# Designing a minibinder for a Zn-ribbon domain-containing OB-fold protein

The target is a Zn-ribbon domain-containing OB-fold protein from Microbacteriaceae.

Target sequence: MNERRSADPDLFRADGEAPVLLGSRCDKDEESFYPRRWSCPVCLGPVHDVELSQSGELYSYSFIYVPTFGKAQLDAEGYGVGQVDLPEGVRVQTTLEGDPKSWRIGDTMHLTYTTVDTTDGVDTVLYSFAPTA

Starting binder sequence: RKVRVEHHLINKNTGKEKIFFIDIYKKGDNLHFDVLDEDDKELMKFKYDLKKKKFTVEEELEKDEDVDQAVDQFTTLFKNFFIIQKLLKFLIR

Backbone model:
């Protein structure tokens, strides 16, 4: 397995089996936020760093078809994007992994890596969500 | 050059899944978005100014809460997930 590097270390860590999203929490208002913030938008008071849940519930999704009418023969190819609600009340914008026919709004989704580049034995990754079987 | 998006949501009043198509194409400095139902009936049109980075409604052909929800969900994804913006610009160029 190649060494793994986060494409955006301010957004998530890539040092474990699954991405760890880096958020903020206001203890006064019991609210969490992603990405991190410098202050609570509710009370304008202090926040602290937190690691967010690694699974959540699919809220919405889109499948983006790669065009075939521009002379490309990429029938039924494309990629998924969606919104996942974490237990902390945070809604994360993400790419989706797995078979698009298996995606169901309301289903449990978990964080996984998607590789965007490999150079010198190092994989640069982004976070994604996939259905939990 | 068009990109088709198949967008899925749950109608919050009925609890039933709804599907809309969003056809995306570029004209000049704008990306255009045609929102359609499953029968390809046009429901709404909006655009994104690539220079000003602003959405504008062009036509609302049907007043529909589900269309408004779909547009809010998709434009939120578009604005907050830079990969979608980059890929759409590349695919449509």
């Amino acid at each position: 397995m190649n060494e793994r590097r986060s494409a955006d270390p301010d957004l998530f860590r890539a040092d474990g089996e699954a991405p760890v999203l880096l958020g903020s929490r206001c203890d006064k208002d019991e609210e969490s936020f992603y990405p991190r913030r410098w202050s609570c938008p509710v009370c304008l008071g202090p926040v602290h760093d937190v690691e967010l849940s690694q699974s959540g519930e699919l809220y919405s999704y889109s499948f983006i078809y790669v065009p075939t009418f521009g002379k490309a023969q990429l029938d039924a190819e494309g990629y998924g994007v969606g919104q996942v609600d974490l237990p902390e009340g945070v809604r994360v914008q993400t790419t989706l992994e797995g078979d698009p026919k298996s995606w169901r709004i309301g289903d449990t989704m978990h964080l996984t890596y998607t590789t965007v580049d490999t150079t010198d034995g190092v994989d640069t990754v982004l976070y994604s969500f996939a259905p939990t079987a | 050059r068009k990109v088709r998006v198949e967008h899925h949501l749950i109608n919050k009043n009925t609890g039933k899944e709804k599907i809309f198509f969003i056809d995306i194409y570029k004209k000049g400095d704008n990306l255009h978005f045609d929102v359609l139902d499953e029968d390809d009936k046009e429901l709404m049109k909006f655009k994104y100014d690539l220079k000003k980075k602003k959405f504008t409604v062009e036509e609302e052909l049907e007043k529909d809460e589900d269309v408004d929800q779909a547009v809010d969900q998709f434009t939120t994804l578009f604005k907050n997930f830079f990969i979608i913006q980059k890929l759409l610009k590349f695919l449509i160029r």

All structures and binding effects here are computed rather than measured, and may be mistaken.

## The first helix and the target's sheet

What does L77->I do in the binder's first helix? It is predicted to be beneficial, and this design becomes the running best. Leucine lies against target G82, Q83 and Q93, and isoleucine keeps these neighbors while also reaching V81. Branching closer to the backbone may suit the flat patch around the glycine. Binder F74 also gains contact with target S62, and binder I84 with target I64.

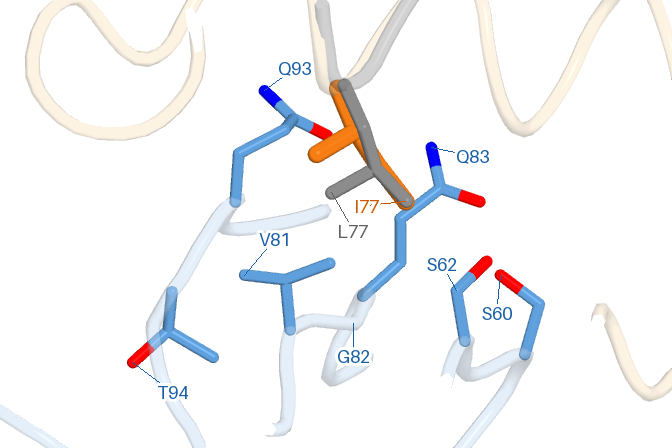
L77->I beside target V81, G82, Q83 and Q93, with the old side chain gray, the new one orange and target residues blue. These views use one predicted model apiece and draw its polar contacts as dashes; only those that persist from model to model count as bonds in the text.

## The first strand and the binder's tail

How does E6->M fare in the binder's first strand? It is predicted to be neutral, so the running best stands. The backbone still pairs with target F63, while the glutamate's hydrogen bond to target Y65 gives way to methionine packing, and the binder shifts. One interaction may make up for the other.

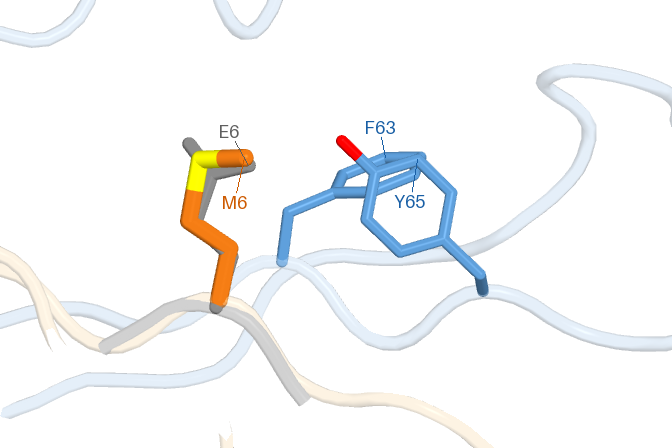
E6->M with target F63 and Y65.

Does I92->L matter, near the end of the binder's second helix? The computed effect is neutral, and I92 stays. Neither isomer has a lasting contact with the target.

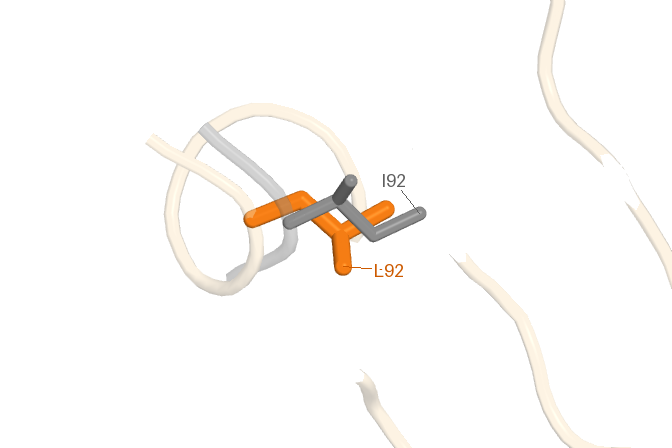
I92->L, with no target residue near enough to show.

What about V5->L, back in the first strand? This too is predicted to be neutral and is not kept. Valine touches target I64, and the longer leucine reaches S62 as well. However, the binder moves and its E6 loses the hydrogen bond to target Y65, which may offset the extra packing.

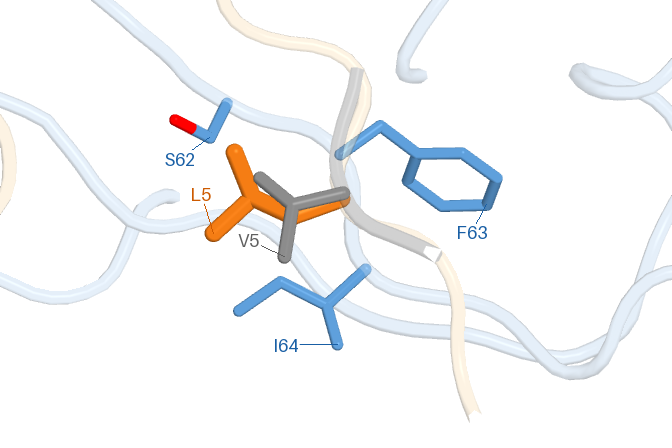
V5->L with target S62, F63 and I64.

## The strand pairing at target Y61

What follows from H8->W in the same binder strand? The substitution is computed to be unfavorable. Histidine pairs with target Y61 backbone to backbone, packs against it and adds a side-chain hydrogen bond. Tryptophan retains the pairing and packing but loses that extra bond, and its larger ring apparently does not compensate.

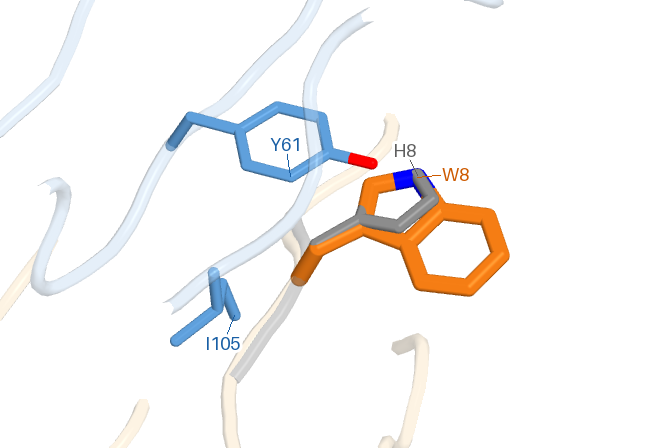
H8->W with target Y61 and I105.

How does the smaller, charged side chain of H8->D compare? It is predicted to be strongly deleterious. Aspartate keeps each kind of interaction with target Y61, and only a distant contact, binder L91 with target V66, disappears. The contacts do not explain so large an effect, though placing a negative charge against an aromatic ring may be costly.

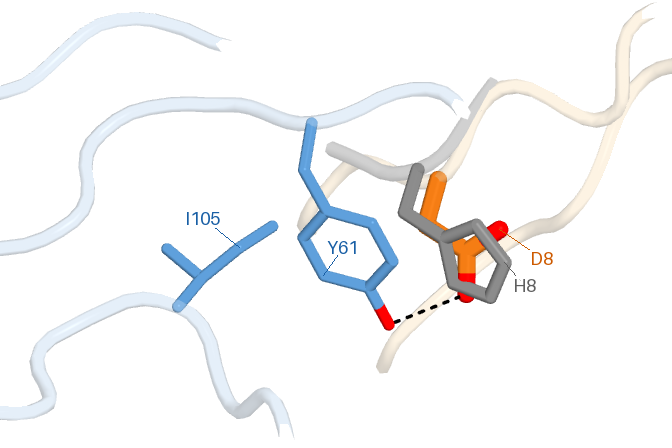
H8->D with target Y61 and I105.

And H8->F? The prediction is unfavorable, and the running best keeps H8. Phenylalanine preserves pairing and packing with target Y61, but its side chain cannot hydrogen-bond, and the binder shifts. Together, these variants suggest that the site favors histidine's combination of a compact ring and polar atoms.

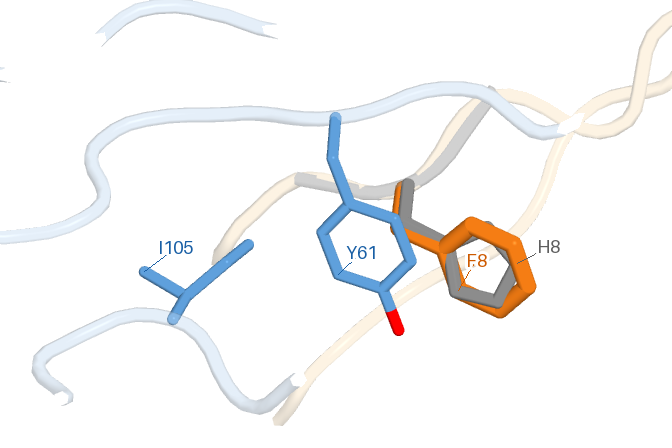
H8->F with target Y61 and I105.

## Around target Q83 and Q93

What does T76->R change in the binder's first helix? It is predicted to be neutral and is set aside. Threonine only grazes target Q83 and Q93, whereas arginine rests against Q93. The binder shifts and its F74 leaves target S62, so the new contact comes with losses elsewhere.

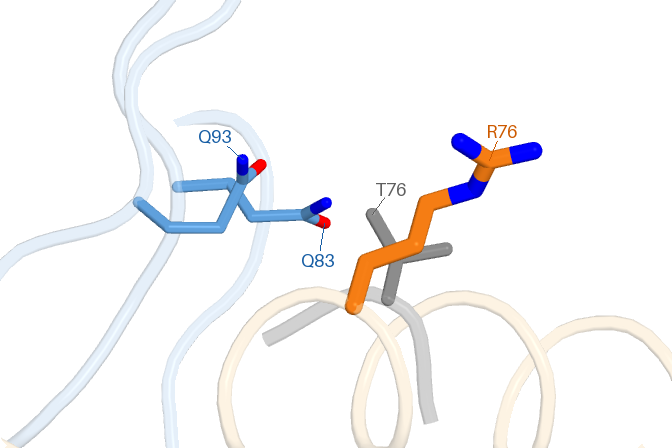
T76->R with target Q83 and Q93.

What happens next door with I77->V? This is computed to be unfavorable, so I77 stays. Valine touches the same target residues, V81, G82, Q83 and Q93, but binder F74 and I84 lose packing. With one carbon fewer, it probably fills the patch less well. Since leucine also trails isoleucine, both size and branching seem to count.

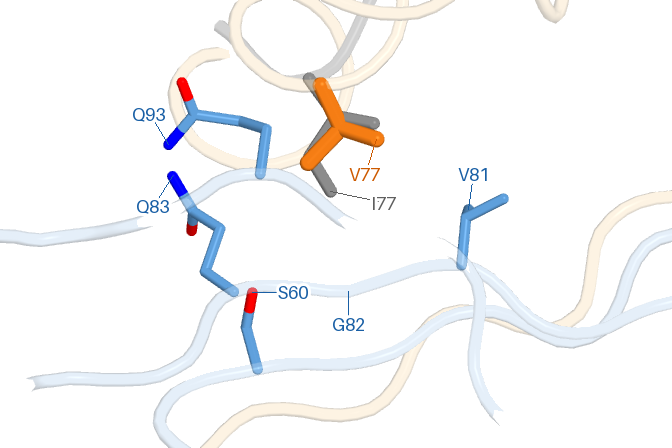
I77->V with target S60, V81, G82, Q83 and Q93.

How does T76->A fare? Its predicted effect is neutral, and it is not adopted. Alanine settles against target Q93, which threonine only brushes, suggesting that this contact needs no long side chain and the hydroxyl is dispensable.

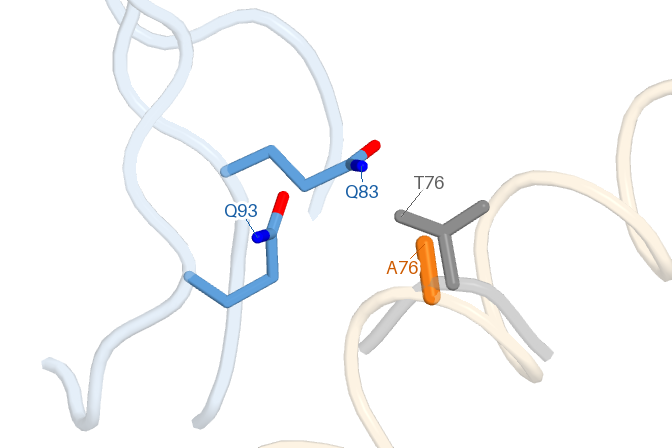
T76->A with target Q83 and Q93.

What if the hydroxyl remains, as in T76->S? The result is computed to be neutral, leaving T76 in place. Serine skims target Q83 and Q93 just as threonine does. Binder N80 gains hydrogen bonds to target Y127 and the Q93 backbone, while binder F81 loses target T94 and T95.

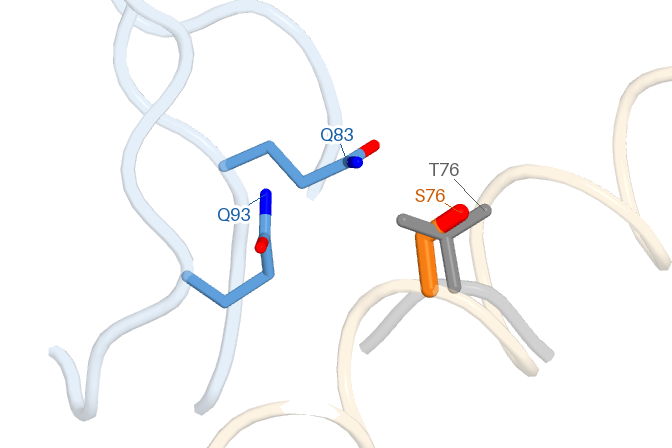
T76->S with target Q83 and Q93.

## The edges of the interface

What does a charge do at the binder's tail, with I92->K? It is predicted to be neutral, and the running best is unchanged. The binder repositions, but lysine, like isoleucine, finds no steady partner on the target.

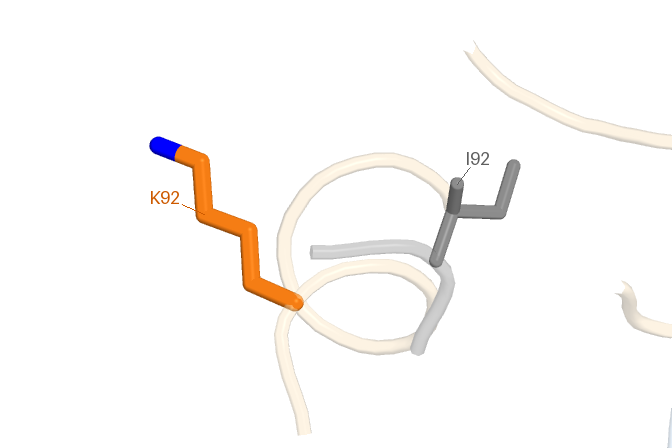
I92->K, with the old binder superposed on the new pose and no target residue near enough to show.

How does I10->Y play out in the first strand? It is computed to be neutral and is not carried forward. Isoleucine packs against I105 in a target loop, which tyrosine scarcely reaches. Binder E17 now touches I105 and hydrogen-bonds to its backbone, perhaps making up the difference.

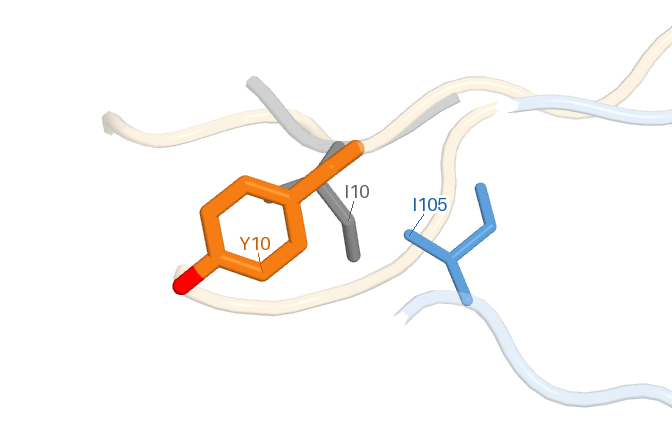
I10->Y with target I105.

## The helices along the target's strands

What comes of T76->K? The prediction is neutral, so threonine remains. Lysine turns a glancing contact with target Q93 into packing, as arginine and alanine do. Neither length nor positive charge seems to matter much here.

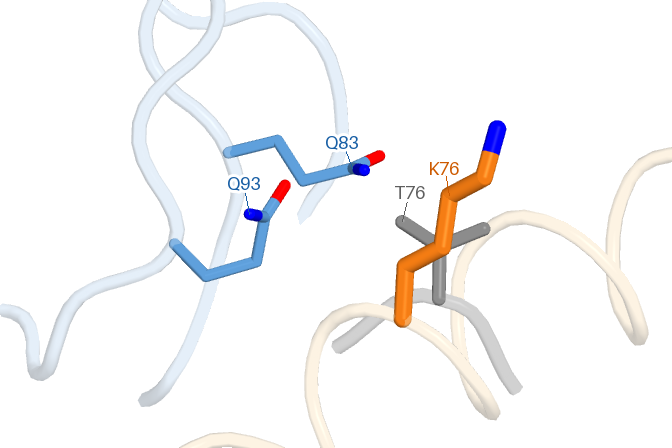
T76->K with target Q83 and Q93.

What does Q73->L do, a turn earlier in that helix? It is predicted to be strongly deleterious and is dropped. Glutamine lies against target Y59 and S60. Leucine instead sits on target V81, G82, Q83 and Q93, the patch used by binder I77. The binder shifts, I77 loses target G82, and binder E6 loses its hydrogen bond to target Y65. A plausible reading is that the polar glutamine holds the helix in register, while leucine draws it toward another site.

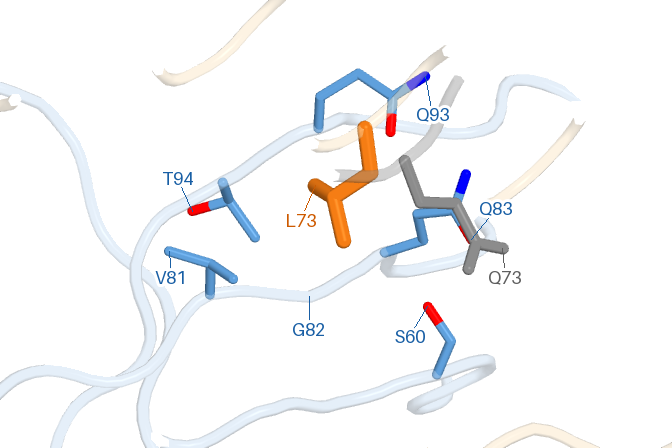
Q73->L with target S60, V81, G82, Q83 and Q93, the old binder superposed on the new pose.

What is the effect of I84->Q in the second helix? It is computed to be favorable, and this design becomes the running best. Isoleucine packs against target I64 and V81, whereas glutamine has no persistent target contact. Binder I83 now meets V81, and binder F82 reaches target D8 and L126, while binder F81 leaves target T94 and T95. Glutamine may let the helix settle with position 84 facing water. Similar rearrangements occur in trials without a predicted gain, however, so the contacts alone do not explain this one.

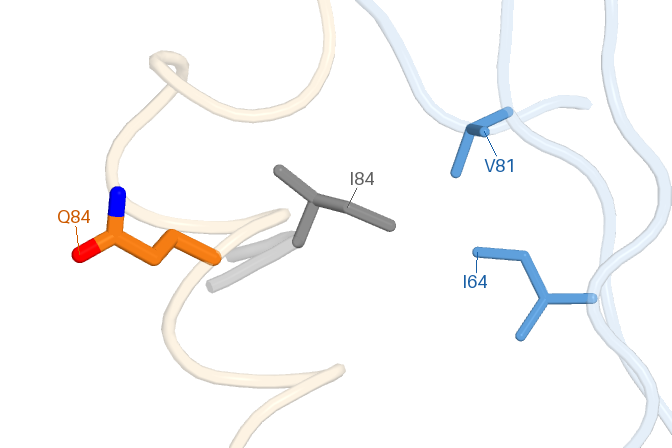
I84->Q with target I64 and V81.

## The whole interface

The best design overall carries L77->I + I84->Q. It is predicted to be much more favorable than the start, and its interface is modelled with confidence.

Final binder sequence: RKVRVEHHLINKNTGKEKIFFIDIYKKGDNLHFDVLDEDDKELMKFKYDLKKKKFTVEEELEKDEDVDQAVDQFTTIFKNFFIQQKLLKFLIR

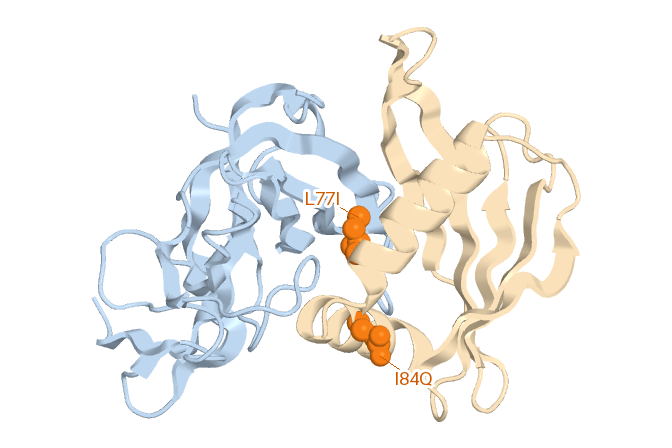
The final complex, with the target pale blue, the binder pale orange and the side chains that differ from the start as orange spheres.

## What this target wants from a binder

The predictions favor a binder strand whose R4, E6 and H8 pair with the backbone of target Y65, F63 and Y61, with binder H7 hydrogen-bonding to target Y61 and S62. Histidine is preferred at position 8, where nonpolar or bulky rings and especially aspartate are best avoided.

In the first helix, they favor polar Q73 beside target Y59 and S60, and isoleucine at 77 over target V81, G82, Q83 and Q93. Avoid leucine at 73, and leucine or valine at 77.

In the second helix, binder F82, I83, K86, L87 and F90 supply the modelled packing, notably on target L126, V81, Y79, I64 and V66, though none was tested by substitution. Position 84 favors polar glutamine over isoleucine. Binder positions 5, 6, 10, 76 and 92 tolerate the substitutions tried, with no predicted gain.